# Side-chain replacements in a minibinder for a Cry22Aa Ig-like domain protein

The target is a protein from Marinilabiliales bacteria, annotated as containing a pesticidal crystal protein Cry22Aa Ig-like domain. The sequence used here may represent only one domain of it.

Target sequence: MKKIFYTILAMVPLFFSCEEKETEGISRETPVPHMELLGDNPVVLIKGTEYNEAGIYAERYTADGDTIKDVEYRKLNDVNPDVAGSYKITYEVLNAEGVPFYINRDVTVADIEGYDVFELPTGVYDGIRVGRDAGGEVVITKLTTGIYSVSDLLAGYYEQYAGYGPAYGAPGVFVINEDGTITTELGYVSGWRETVEGVNITFDEATNTISYTQVMESGFSFDVKLTLQ

The starting minibinder has 83 residues: SSKNIEEIIASLGGKVRVDPNISMKEMMEIVSAILEAAGSEEDAKELLEELVEYAKSKGVEEQMAINMIRDYLEQEGLEHIFN

Predicted structure:
Amino acid sequence: MKKIFYTILAMVPLFFSCEEKETEGISRETPVPHMELLGDNPVVLIKGTEYNEAGIYAERYTADGDTIKDVEYRKLNDVNPDVAGSYKITYEVLNAEGVPFYINRDVTVADIEGYDVFELPTGVYDGIRVGRDAGGEVVITKLTTGIYSVSDLLAGYYEQYAGYGPAYGAPGVFVINEDGTITTELGYVSGWRETVEGVNITFDEATNTISYTQVMESGFSFDVKLTLQ
Amino acid sequence: SSKNIEEIIASLGGKVRVDPNISMKEMMEIVSAILEAAGSEEDAKELLEELVEYAKSKGVEEQMAINMIRDYLEQEGLEHIFN
């Protein structure tokens, strides 16, 4: 391949289009690497549970327009799942000239205590915004004693039914308290940067239906029903 | 009213930022300011239509902007203004 190595003839005026000898190493933009978080962002976990950082995928672009896939990166810090707090895991990727670029994952380790006063059924629920008779699928799984992950406290209404996508769901947790009440923690809609809380949460065992009012940080609210499929 | 949507948004100072990630809280503040500035329900409707076009120009998806406005108005018992 004769390329001419890129390297060879460098004299040239940058922009007046010479056919002349090529100029190498003259000023040109160095492409930014492609960086993509694998797994969820943000991540919330309950203090003392296992955490597995998903990492990132990265590609680098050469000056010649080629793509180098699956490039190496550095993780600059870590999460201690036994210490509550907010963590920002920073990944560094170098471009073709060795200039560093960064992508971050936000991780919260939450100090929340639940109680197994009773069990919520786990699985896929049909979510409904009451009054609009519409919503999507909501997945509920048990994270630890008395604490359940909820994929969307907004009943799938915006994320799925309205089709706004994953940023407009509100993942969070149900917490069964020692007195047998159910509360929510960590509800958040990243697309709107608002917290979401469920209030007056009840579970009807006869119908396997969880009912509550979702209340956003703005005060916007509507009633929700989640019914196990 | 002689105000336009850009003047109303400017009157909110740094409280709101209209971009693709506009929050429900920010939209509610703008709609509330429109309702205060409008001299009639007809004026409010016109300004709300201008708000949708302004939000689109800033990258907010059109149906999302419309739905956010309607959600707030319904909560306030004013859904008739913007059907």
């Amino acid at each position: 391949m004769k390329k001419i190595f890129y390297t060879i003839l460098a004299m040239v005026p940058l922009f007046f289009s010479c056919e002349e000898k090529e100029t190498e190493g003259i000023s040109r933009e160095t492409p930014v690497p492609h960086m993509e978080l694998l797994g969820d962002n943000p991540v919330v976990l309950i203090k003392g549970t296992e955490y597995n950082e998903a990492g990132i995928y990265a590609e680098r672009y050469t000056a010649d327009g080629d793509t180098i896939k699956d490039v190496e990166y550095r993780k600059l810090n870590d999460v201690n799942p036994d210490v509550a707090g907010s963590y920002k895991i920073t990944y560094e990727v170098l471009n073709a000239e060795g200039v560093p670029f960064y992508i971050n994952r936000d991780v919260t380790v939450a100090d929340i205590e639940g109680y197994d006063v009773f069990e919520l059924p786990t699985g896929v629920y049909d979510g409904i915004r009451v009054g609009r008779d519409a919503g999507g699928e909501v997945v509920i799984t048990k994270l630890t004693t008395g604490i359940y992950s909820v994929s969307d406290l907004l009943a799938g209404y915006y994320e799925q039914y309205a089709g706004y996508g994953p940023a407009y769901g509100a993942p969070g947790v149900f917490v069964i308290n020692e007195d047998g009440t159910i509360t929510t923690e960590l509800g958040y809609v990243s697309g709107w940067r608002e917290t979401v809380e469920g209030v007056n949460i009840t579970f009807d065992e006869a119908t396997n239906t969880i009912s509550y009012t979702q209340v956003m940080e703005s005060g916007f609210s509507f009633d929700v029903k989640l019914t196990l499929q | 009213s002689s105000k336009n949507i850009e003047e109303i948004i400017a009157s909110l100072g740094g409280k709101v930022r209209v971009d693709p990630n506009i929050s429900m809280k920010e939209m509610m503040e703008i709609v509330s300011a429109i309702l205060e500035a409008a001299g009639s329900e007809e004026d409010a409707k016109e300004l709300l239509e201008e708000l949708v076009e302004y939000a689109k120009s800033k990258g907010v998806e059109e149906q999302m902007a419309i739905n956010m406005i309607r959600d707030y108005l319904e909560q306030e018992g004013l859904e008739h203004i913007f059907n």

The target site combines aromatic and charged side chains. Tyr158 and Trp192 lie in helices, Arg129, Met216, Phe220 and Ser221 in strands, and Arg132, Tyr164, Tyr168, Arg193, Glu194 and Ser218 in loops. All structures and binding outcomes below are computed, so experiments could tell a different story.

Each candidate is made from, and compared with, the best design up to that point, called the parent sequence. Replacements are always in the binder, and residues numbered above 100 always belong to the target.

## 1. Asn67→Asp

Asn67, in the binder's fourth helix, forms a hydrogen bond with the target's Tyr164. Does Asn67→Asp reduce the predicted affinity?

No, it raises it, and this candidate becomes the parent sequence. Asp67 keeps the hydrogen bond to Tyr164. A carboxylate of nearly the same size as the amide may accept that bond more strongly, and its negative charge may also suit a site with several arginines.

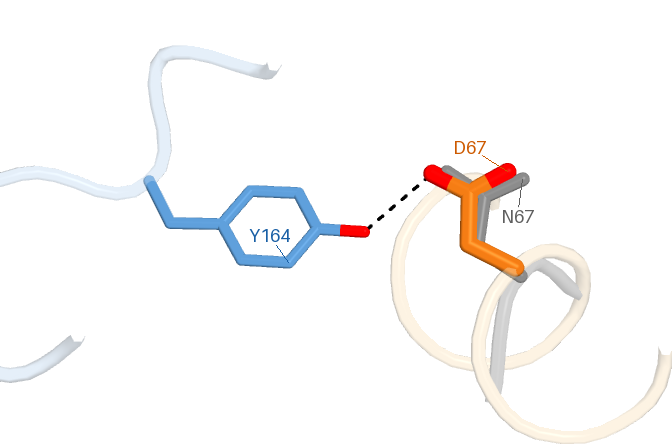
Asn67→Asp beside the target's Tyr164, with the old side chain in gray, the new one in orange and target residues in blue. Dashes in these pictures mark polar contacts in a single prediction; the text follows the consensus of the predictions, so the two can differ.

## 2. Ser23→Ala + Glu26→Asp + Met28→Ala

The binder's Ser23, in a loop, rests against the target's Trp192. In the second helix, Glu26 forms a salt bridge with Arg193, while Met28 grazes Ser218 and Phe220. Is this candidate predicted to be the better binder?

No, it is predicted worse, and the parent sequence stays. Ala23 only brushes the target's Trp192, Arg193 and Glu194, and neither Asp26 nor Ala28 makes a lasting contact. The binder's Asp19 picks up a salt bridge with Arg193, apparently without making up the loss. Smaller side chains probably fall short of their partners, though no single replacement can be blamed.

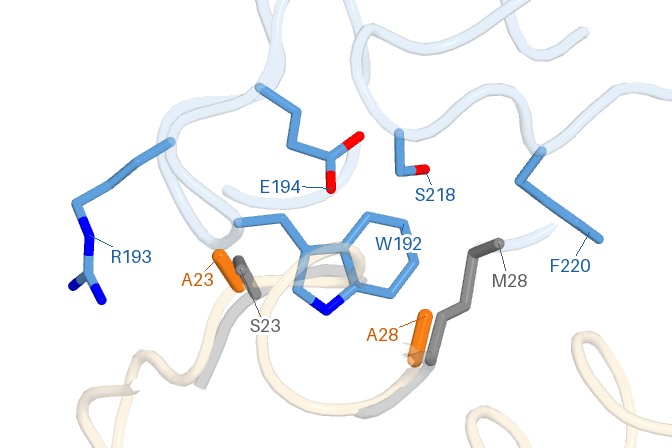
Ser23→Ala and Met28→Ala with the target's Trp192, Arg193, Glu194, Ser218 and Phe220.

## 3. Ser23→Arg + Asp67→Ile + Glu74→Thr

In the parent sequence, Ser23 lies against the target's Trp192, Asp67 bonds to Tyr164, and Glu74, in the fourth helix, pairs with Arg129 and Arg132. Do these replacements make a better binder in the model?

No, a far worse one, and they are dropped. The candidate has no reliable placement on the target. It gives up both acidic side chains and adds a long positive one near the target's Arg193, any of which could contribute.

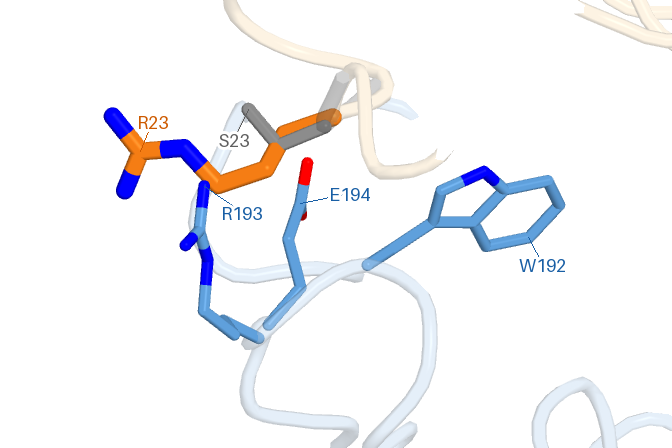
Ser23→Arg with the target's Trp192, Arg193 and Glu194.

## 4. Lys25→Gly + Gln75→Phe + Glu79→Pro

Lys25, in the second helix, leans on the target's Ser218 and makes a backbone hydrogen bond to Glu194. Gln75, in the fourth helix, lies against Phe220 and bonds to the backbone of Ser221. Glu79 is in a loop without steady target contact. What verdict describes the predicted effect on binding?

Improvement. All three replacements join Asp67 in the new parent sequence. Gly25 keeps the backbone bond, which needs no side chain, but loses the Ser218 contact. Phe75 gives up the Ser221 bond and still lies against Phe220, while Pro79 stays clear of the target. Pairing aromatic rings could explain the gain, as could removing a positive charge or stiffening a loop, but these effects cannot be separated here.

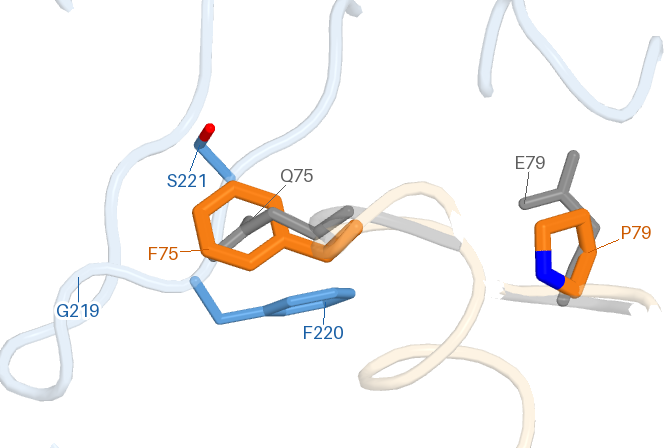
Gln75→Phe and Glu79→Pro with the target's Gly219, Phe220 and Ser221.

## 5. Gly14→Ser

Gly14 sits in a binder loop and has no regular partner on the target. With serine there, is the binder expected to hold on any differently?

Not really: predicted binding is about the same, and the parent sequence is kept. Ser14 finds no partner either, and the loop seems to accommodate its small side chain.

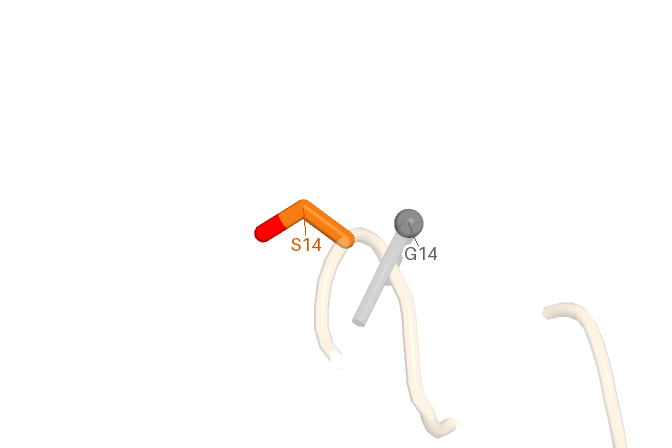
Gly14→Ser, with no target residue near enough to be drawn.

## 6. Arg17→Tyr + Glu26→Asp + Glu74→Arg

The binder's loop residue Arg17 lies near the target's similarly charged Arg193. Glu26 forms a salt bridge with that arginine, and Glu74 forms one with Arg132. Do these replacements reduce the predicted affinity?

Yes, greatly, so none is kept. The model cannot place this candidate with confidence. Tyr17 might relieve some repulsion, but Asp26 has less reach, and Arg74 brings positive charge to a position facing the target's Arg132. The charge reversal is a plausible cause, although it is not tested alone here.

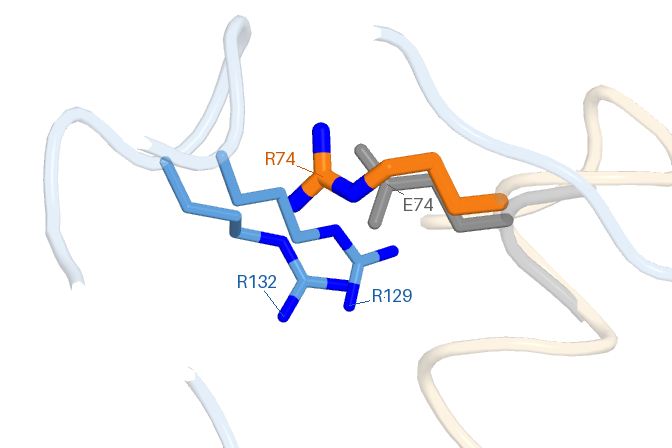
Glu74→Arg with the target's Arg129 and Arg132.

## 7. Ile22→Arg + Gly25→Ala + Asp67→Tyr

Ile22, in a binder loop, skims the target's Gly191, Trp192 and Arg193. Gly25 makes its backbone bond to Glu194, and Asp67 bonds to Tyr164. Is this candidate predicted to be the better binder?

No, it is predicted far worse, and the parent sequence stands. No dependable binding arrangement emerges. Arg22 could be repelled by the target's Arg193, and Tyr67 puts a large ring where a short acid served. Ala25 seems the least likely cause, since the larger lysine also allowed the backbone bond.

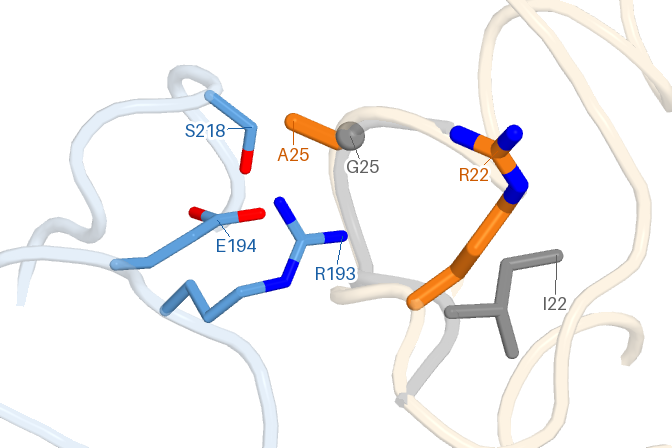
Ile22→Arg and Gly25→Ala, overlaid on the parent complex, with the target's Arg193, Glu194 and Ser218.

## 8. Ile5→Ala

Ile5 belongs to the binder's first helix and does not engage the target. Does shortening it to alanine make a better binder in the model?

No, it is much the same, and Ile5 is retained. Ala5 also stays out of the interface. Alanine suits helices, and any packing lost within the binder appears to matter little to predicted binding.

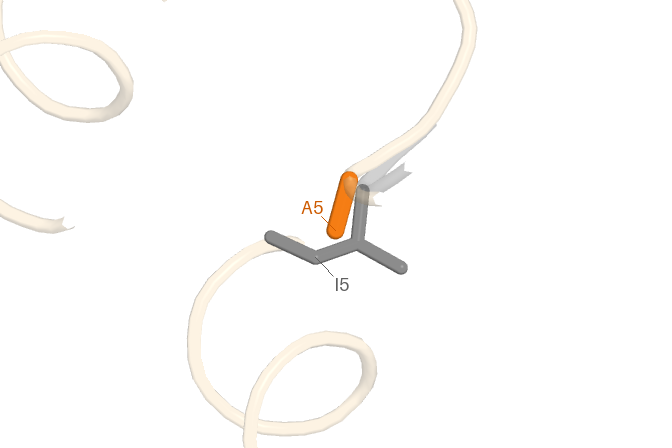
Ile5→Ala, with no target residue within drawing range.

## 9. Asp71→Leu

Asp71, in the fourth helix, forms salt bridges with the target's Arg129 and Arg132, hydrogen-bonds to Tyr158 and lies against Phe220. What is the predicted binding consequence of Asp71→Leu?

Decline, and a steep one, so Asp71 stays. The candidate lacks a trustworthy bound position. Leucine has a similar branched shape but can neither balance the arginines' charge nor accept a hydrogen bond with its side chain. This single replacement suggests that the carboxylate anchors this part of the interface.

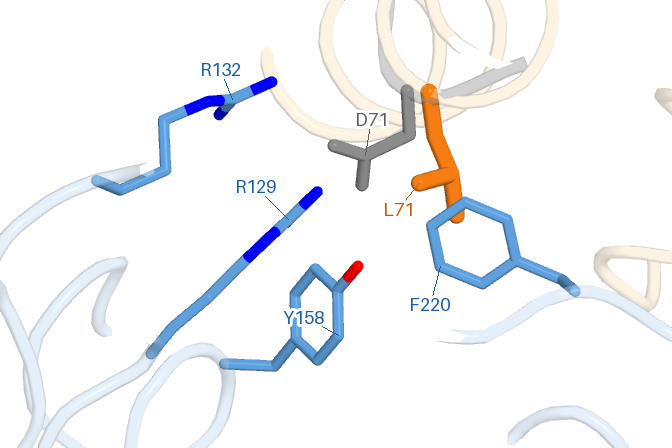
Asp71→Leu, overlaid on the parent complex, with the target's Arg129, Arg132, Tyr158 and Phe220.

## 10. Met64→Tyr

Met64, also in the fourth helix, nestles against the target's Tyr164 and Tyr168. If tyrosine takes its place, is the binder expected to hold on any differently?

Yes, it is predicted to lose much of its hold, and the replacement is discarded. The model finds no convincing complex. Methionine can bend to fit against aromatic rings, whereas tyrosine is broad and rigid and has a hydroxyl to accommodate. Aromatic neighbors on the target do not guarantee room for another ring.

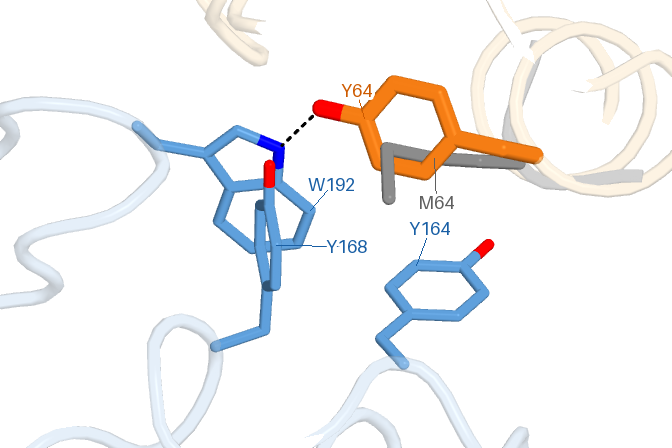
Met64→Tyr with the target's Tyr164, Tyr168 and Trp192.

## 11. Pro20→Glu + Ile22→Leu + Glu74→Lys

In the binder's loop, Pro20 brushes the target's Tyr168, and Ile22 brushes Gly191, Trp192 and Arg193. Glu74 pairs with Arg132. Do these replacements reduce the predicted affinity?

Yes, sharply, leaving the parent sequence in place. The candidate's position on the target is uncertain. Losing proline may loosen the loop, and Lys74 may be repelled by Arg132, but the combination does not reveal each one's share.

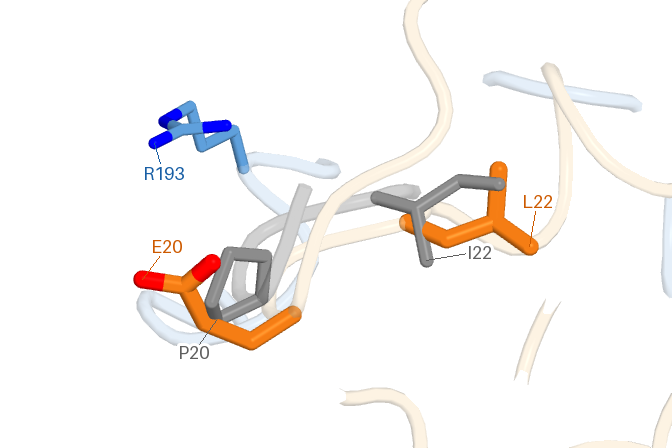
Ile22→Leu and Pro20→Glu with the target's Arg193.

## 12. Glu50→Asp

Glu50 lies in the binder's third helix, with no sustained target contact. Is the Glu50→Asp candidate predicted to be the better binder?

No, it is predicted comparable and is not adopted. Asp50 keeps the charge and likewise has no target partner, so its shorter reach presumably costs nothing at the interface.

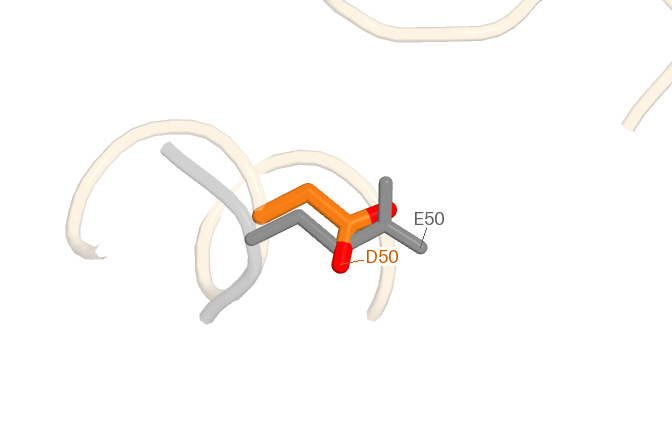
Glu50→Asp, with no target residue close enough to appear.

## 13. Lys15→Leu

Lys15 is a binder loop residue that makes no consistent contact with the target. Does Lys15→Leu make a better binder in the model?

No, it is about the same, and the parent sequence is unchanged. Leu15 remains out of contact, which probably explains the tolerance. Elsewhere, the binder's Asp71 now also rests against the target's Tyr158, without an evident benefit.

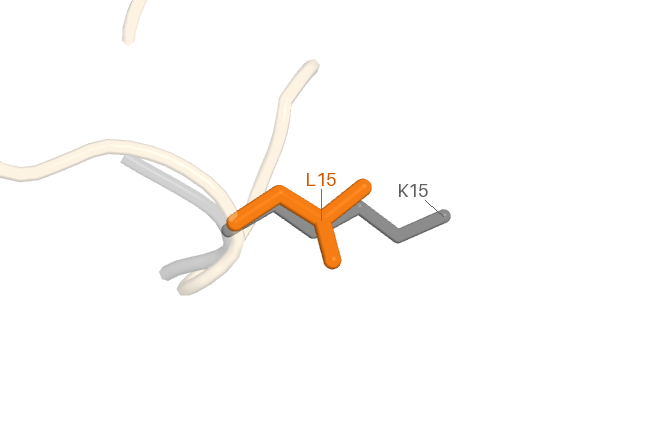
Lys15→Leu, with no target residue nearby to draw.

## 14. Glu74→Lys

Here the only replacement is at Glu74, the binder's salt-bridge partner for the target's Arg132. What verdict sums up the predicted effect on binding?

Decline, by a wide margin, so Glu74 is kept. The model no longer docks the binder reliably. Lysine probably turns attraction into repulsion beside the target's Arg129 and Arg132. This replacement is enough by itself to account for candidate 11, so that result says little about Glu20 or Leu22.

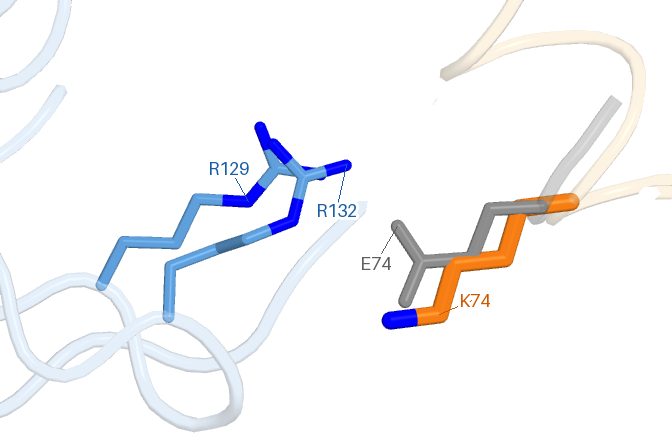
Glu74→Lys with the target's Arg129 and Arg132.

## 15. Ile22→Lys + Met68→Lys + Glu74→Met

Ile22 lightly touches the target's Gly191, Trp192 and Arg193. In the fourth helix, Met68 lies against Trp192, and Glu74 pairs with Arg132. With these replacements, is the binder expected to hold on any differently?

Yes, its predicted hold is far weaker, and the candidate is set aside. The binder sits differently on the target. Lys22 and Lys68 make no steady contact, while Met74 lies against Tyr164, Tyr168 and Trp192 and forms a backbone hydrogen bond with Tyr164. Losing the salt bridge and putting charge in place of nonpolar packing probably undermine the original arrangement, and the new contacts do not compensate.

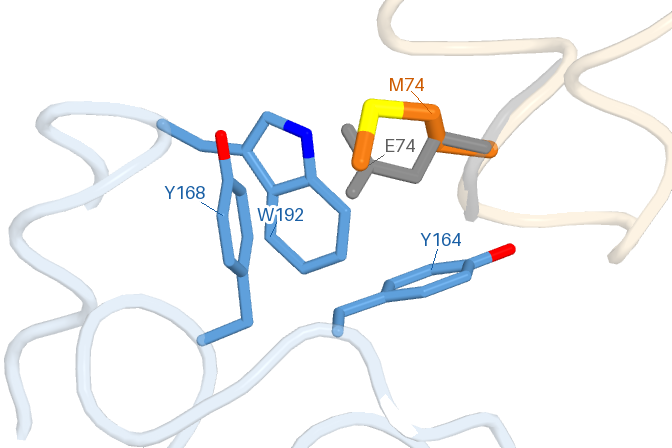
Glu74→Met with the target's Tyr164, Tyr168 and Trp192, the parent binder overlaid on the candidate.

## 16. Gln63→Leu

Gln63, in the fourth helix, just reaches the target's Tyr164. Does Gln63→Leu reduce the predicted affinity?

Yes, it reduces it, and Gln63 remains. Leu63 has the same glancing contact with Tyr164, so the contacts do not explain the loss. A polar side chain may simply suit this edge of the interface better.

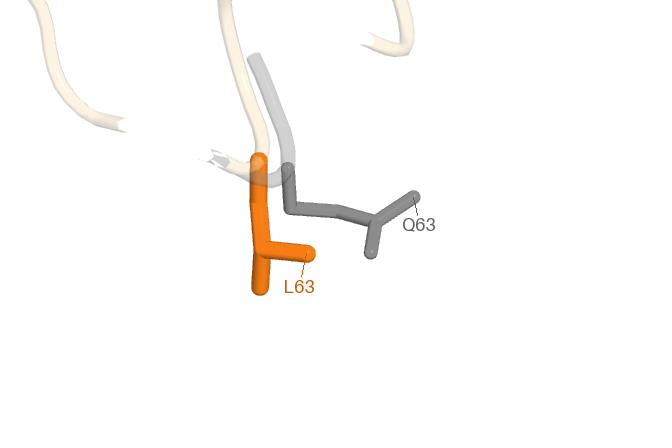
Gln63→Leu, with no target residue close enough to be drawn.

## 17. Ile22→Gln + Asp67→Glu + Glu74→Arg

Ile22 grazes the target's Gly191, Trp192 and Arg193, Asp67 bonds to Tyr164, and Glu74 pairs with Arg132. Is this candidate predicted to be the better binder?

No, it is predicted far worse and is not carried forward. Its placement on the target is unreliable. Arg74 is the leading suspect, given the effect of lysine alone at that position. Whether Gln22 or the longer acid Glu67 would be tolerated separately remains open.

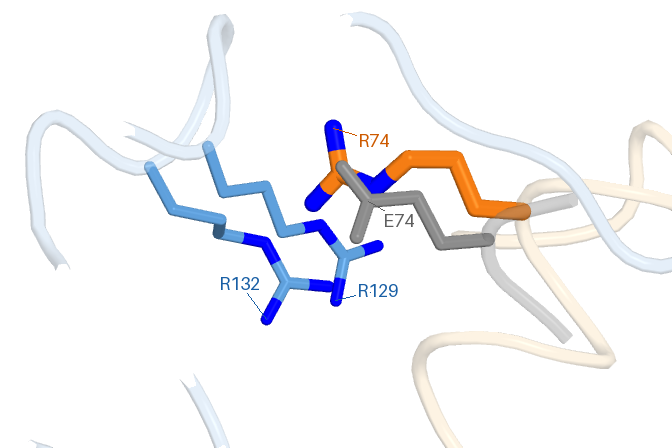
Glu74→Arg beside the target's Arg129 and Arg132.

## 18. Asp67→Phe

The binder's Asp67 makes a hydrogen bond to the target's Tyr164. Does a phenylalanine there make a better binder in the model?

No, a far worse one, and Asp67 stays. No well-defined complex results. Phenylalanine's side chain cannot make that hydrogen bond, and its bulk may crowd the site. A preference for a short polar residue fits the tolerance of asparagine and aspartate, and is consistent with the poor combinations containing isoleucine, tyrosine or glutamate here.

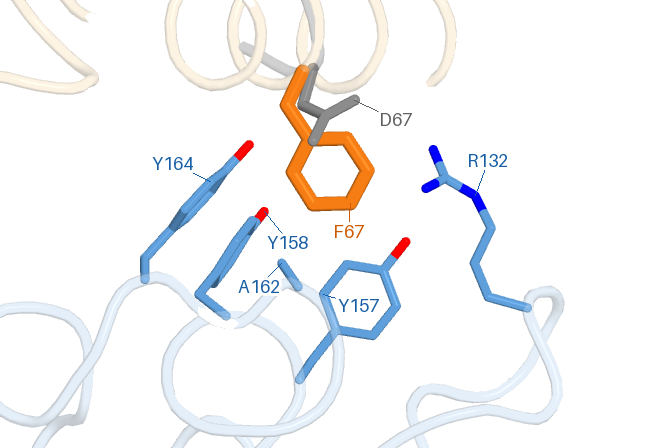
Asp67→Phe with the target's Arg132, Tyr157, Tyr158, Ala162 and Tyr164.

## What the predictions favor at this site

The best design overall is candidate 4, carrying Lys25→Gly + Asn67→Asp + Gln75→Phe + Glu79→Pro. It is predicted to bind far better than the starting design, with a confidently modelled interface.

Final sequence: SSKNIEEIIASLGGKVRVDPNISMGEMMEIVSAILEAAGSEEDAKELLEELVEYAKSKGVEEQMAIDMIRDYLEFEGLPHIFN

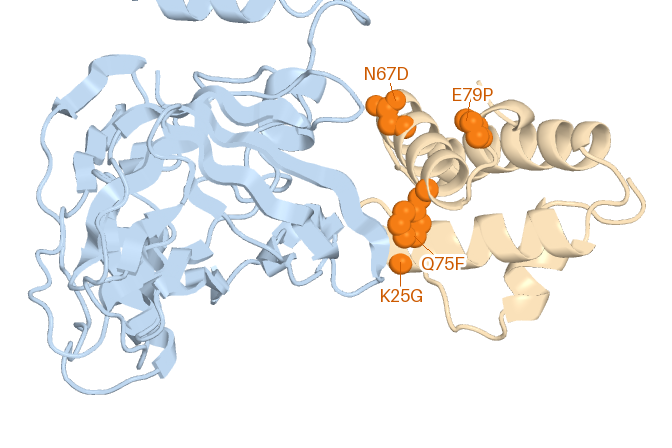
The whole final complex, with the target in pale blue, the binder in pale orange and side chains that differ from the start as orange spheres.

The predictions favor an acidic face on the binder's fourth helix. Asp71 meets the target's Arg129, Arg132 and Tyr158, Glu74 meets Arg132, and the short Asp67 bonds to Tyr164. Single replacements support all three choices. Alongside these acids, the flexible, nonpolar Met64 fits against the target's Tyr164 and Tyr168, Met68 covers Trp192, and Phe75 lies against Phe220, although the last two are tested only in combinations.

The binder's second helix and the loop before it supply the rest of the modelled interface. Met24, which is never varied, lies against the target's Trp192, Met216 and Phe220. Ser23 rests on Trp192 and Glu194, Met28 on Ser218, and Glu26 reaches Arg193. Backbone hydrogen bonds link the binder's Asn21 to Arg193, and Met24 and Gly25 to Glu194. The replacements tried away from the interface, at binder positions 5, 14, 15 and 50, change predicted binding little.

The predictions argue against positive charge at binder position 74, a nonpolar substitute for Asp71, bulky rings at 64 or 67, leucine at 63, and shortening 23, 26 and 28 together. They favor acids placed against the target's arginines and Tyr164, with well-fitting nonpolar side chains over its aromatic rings.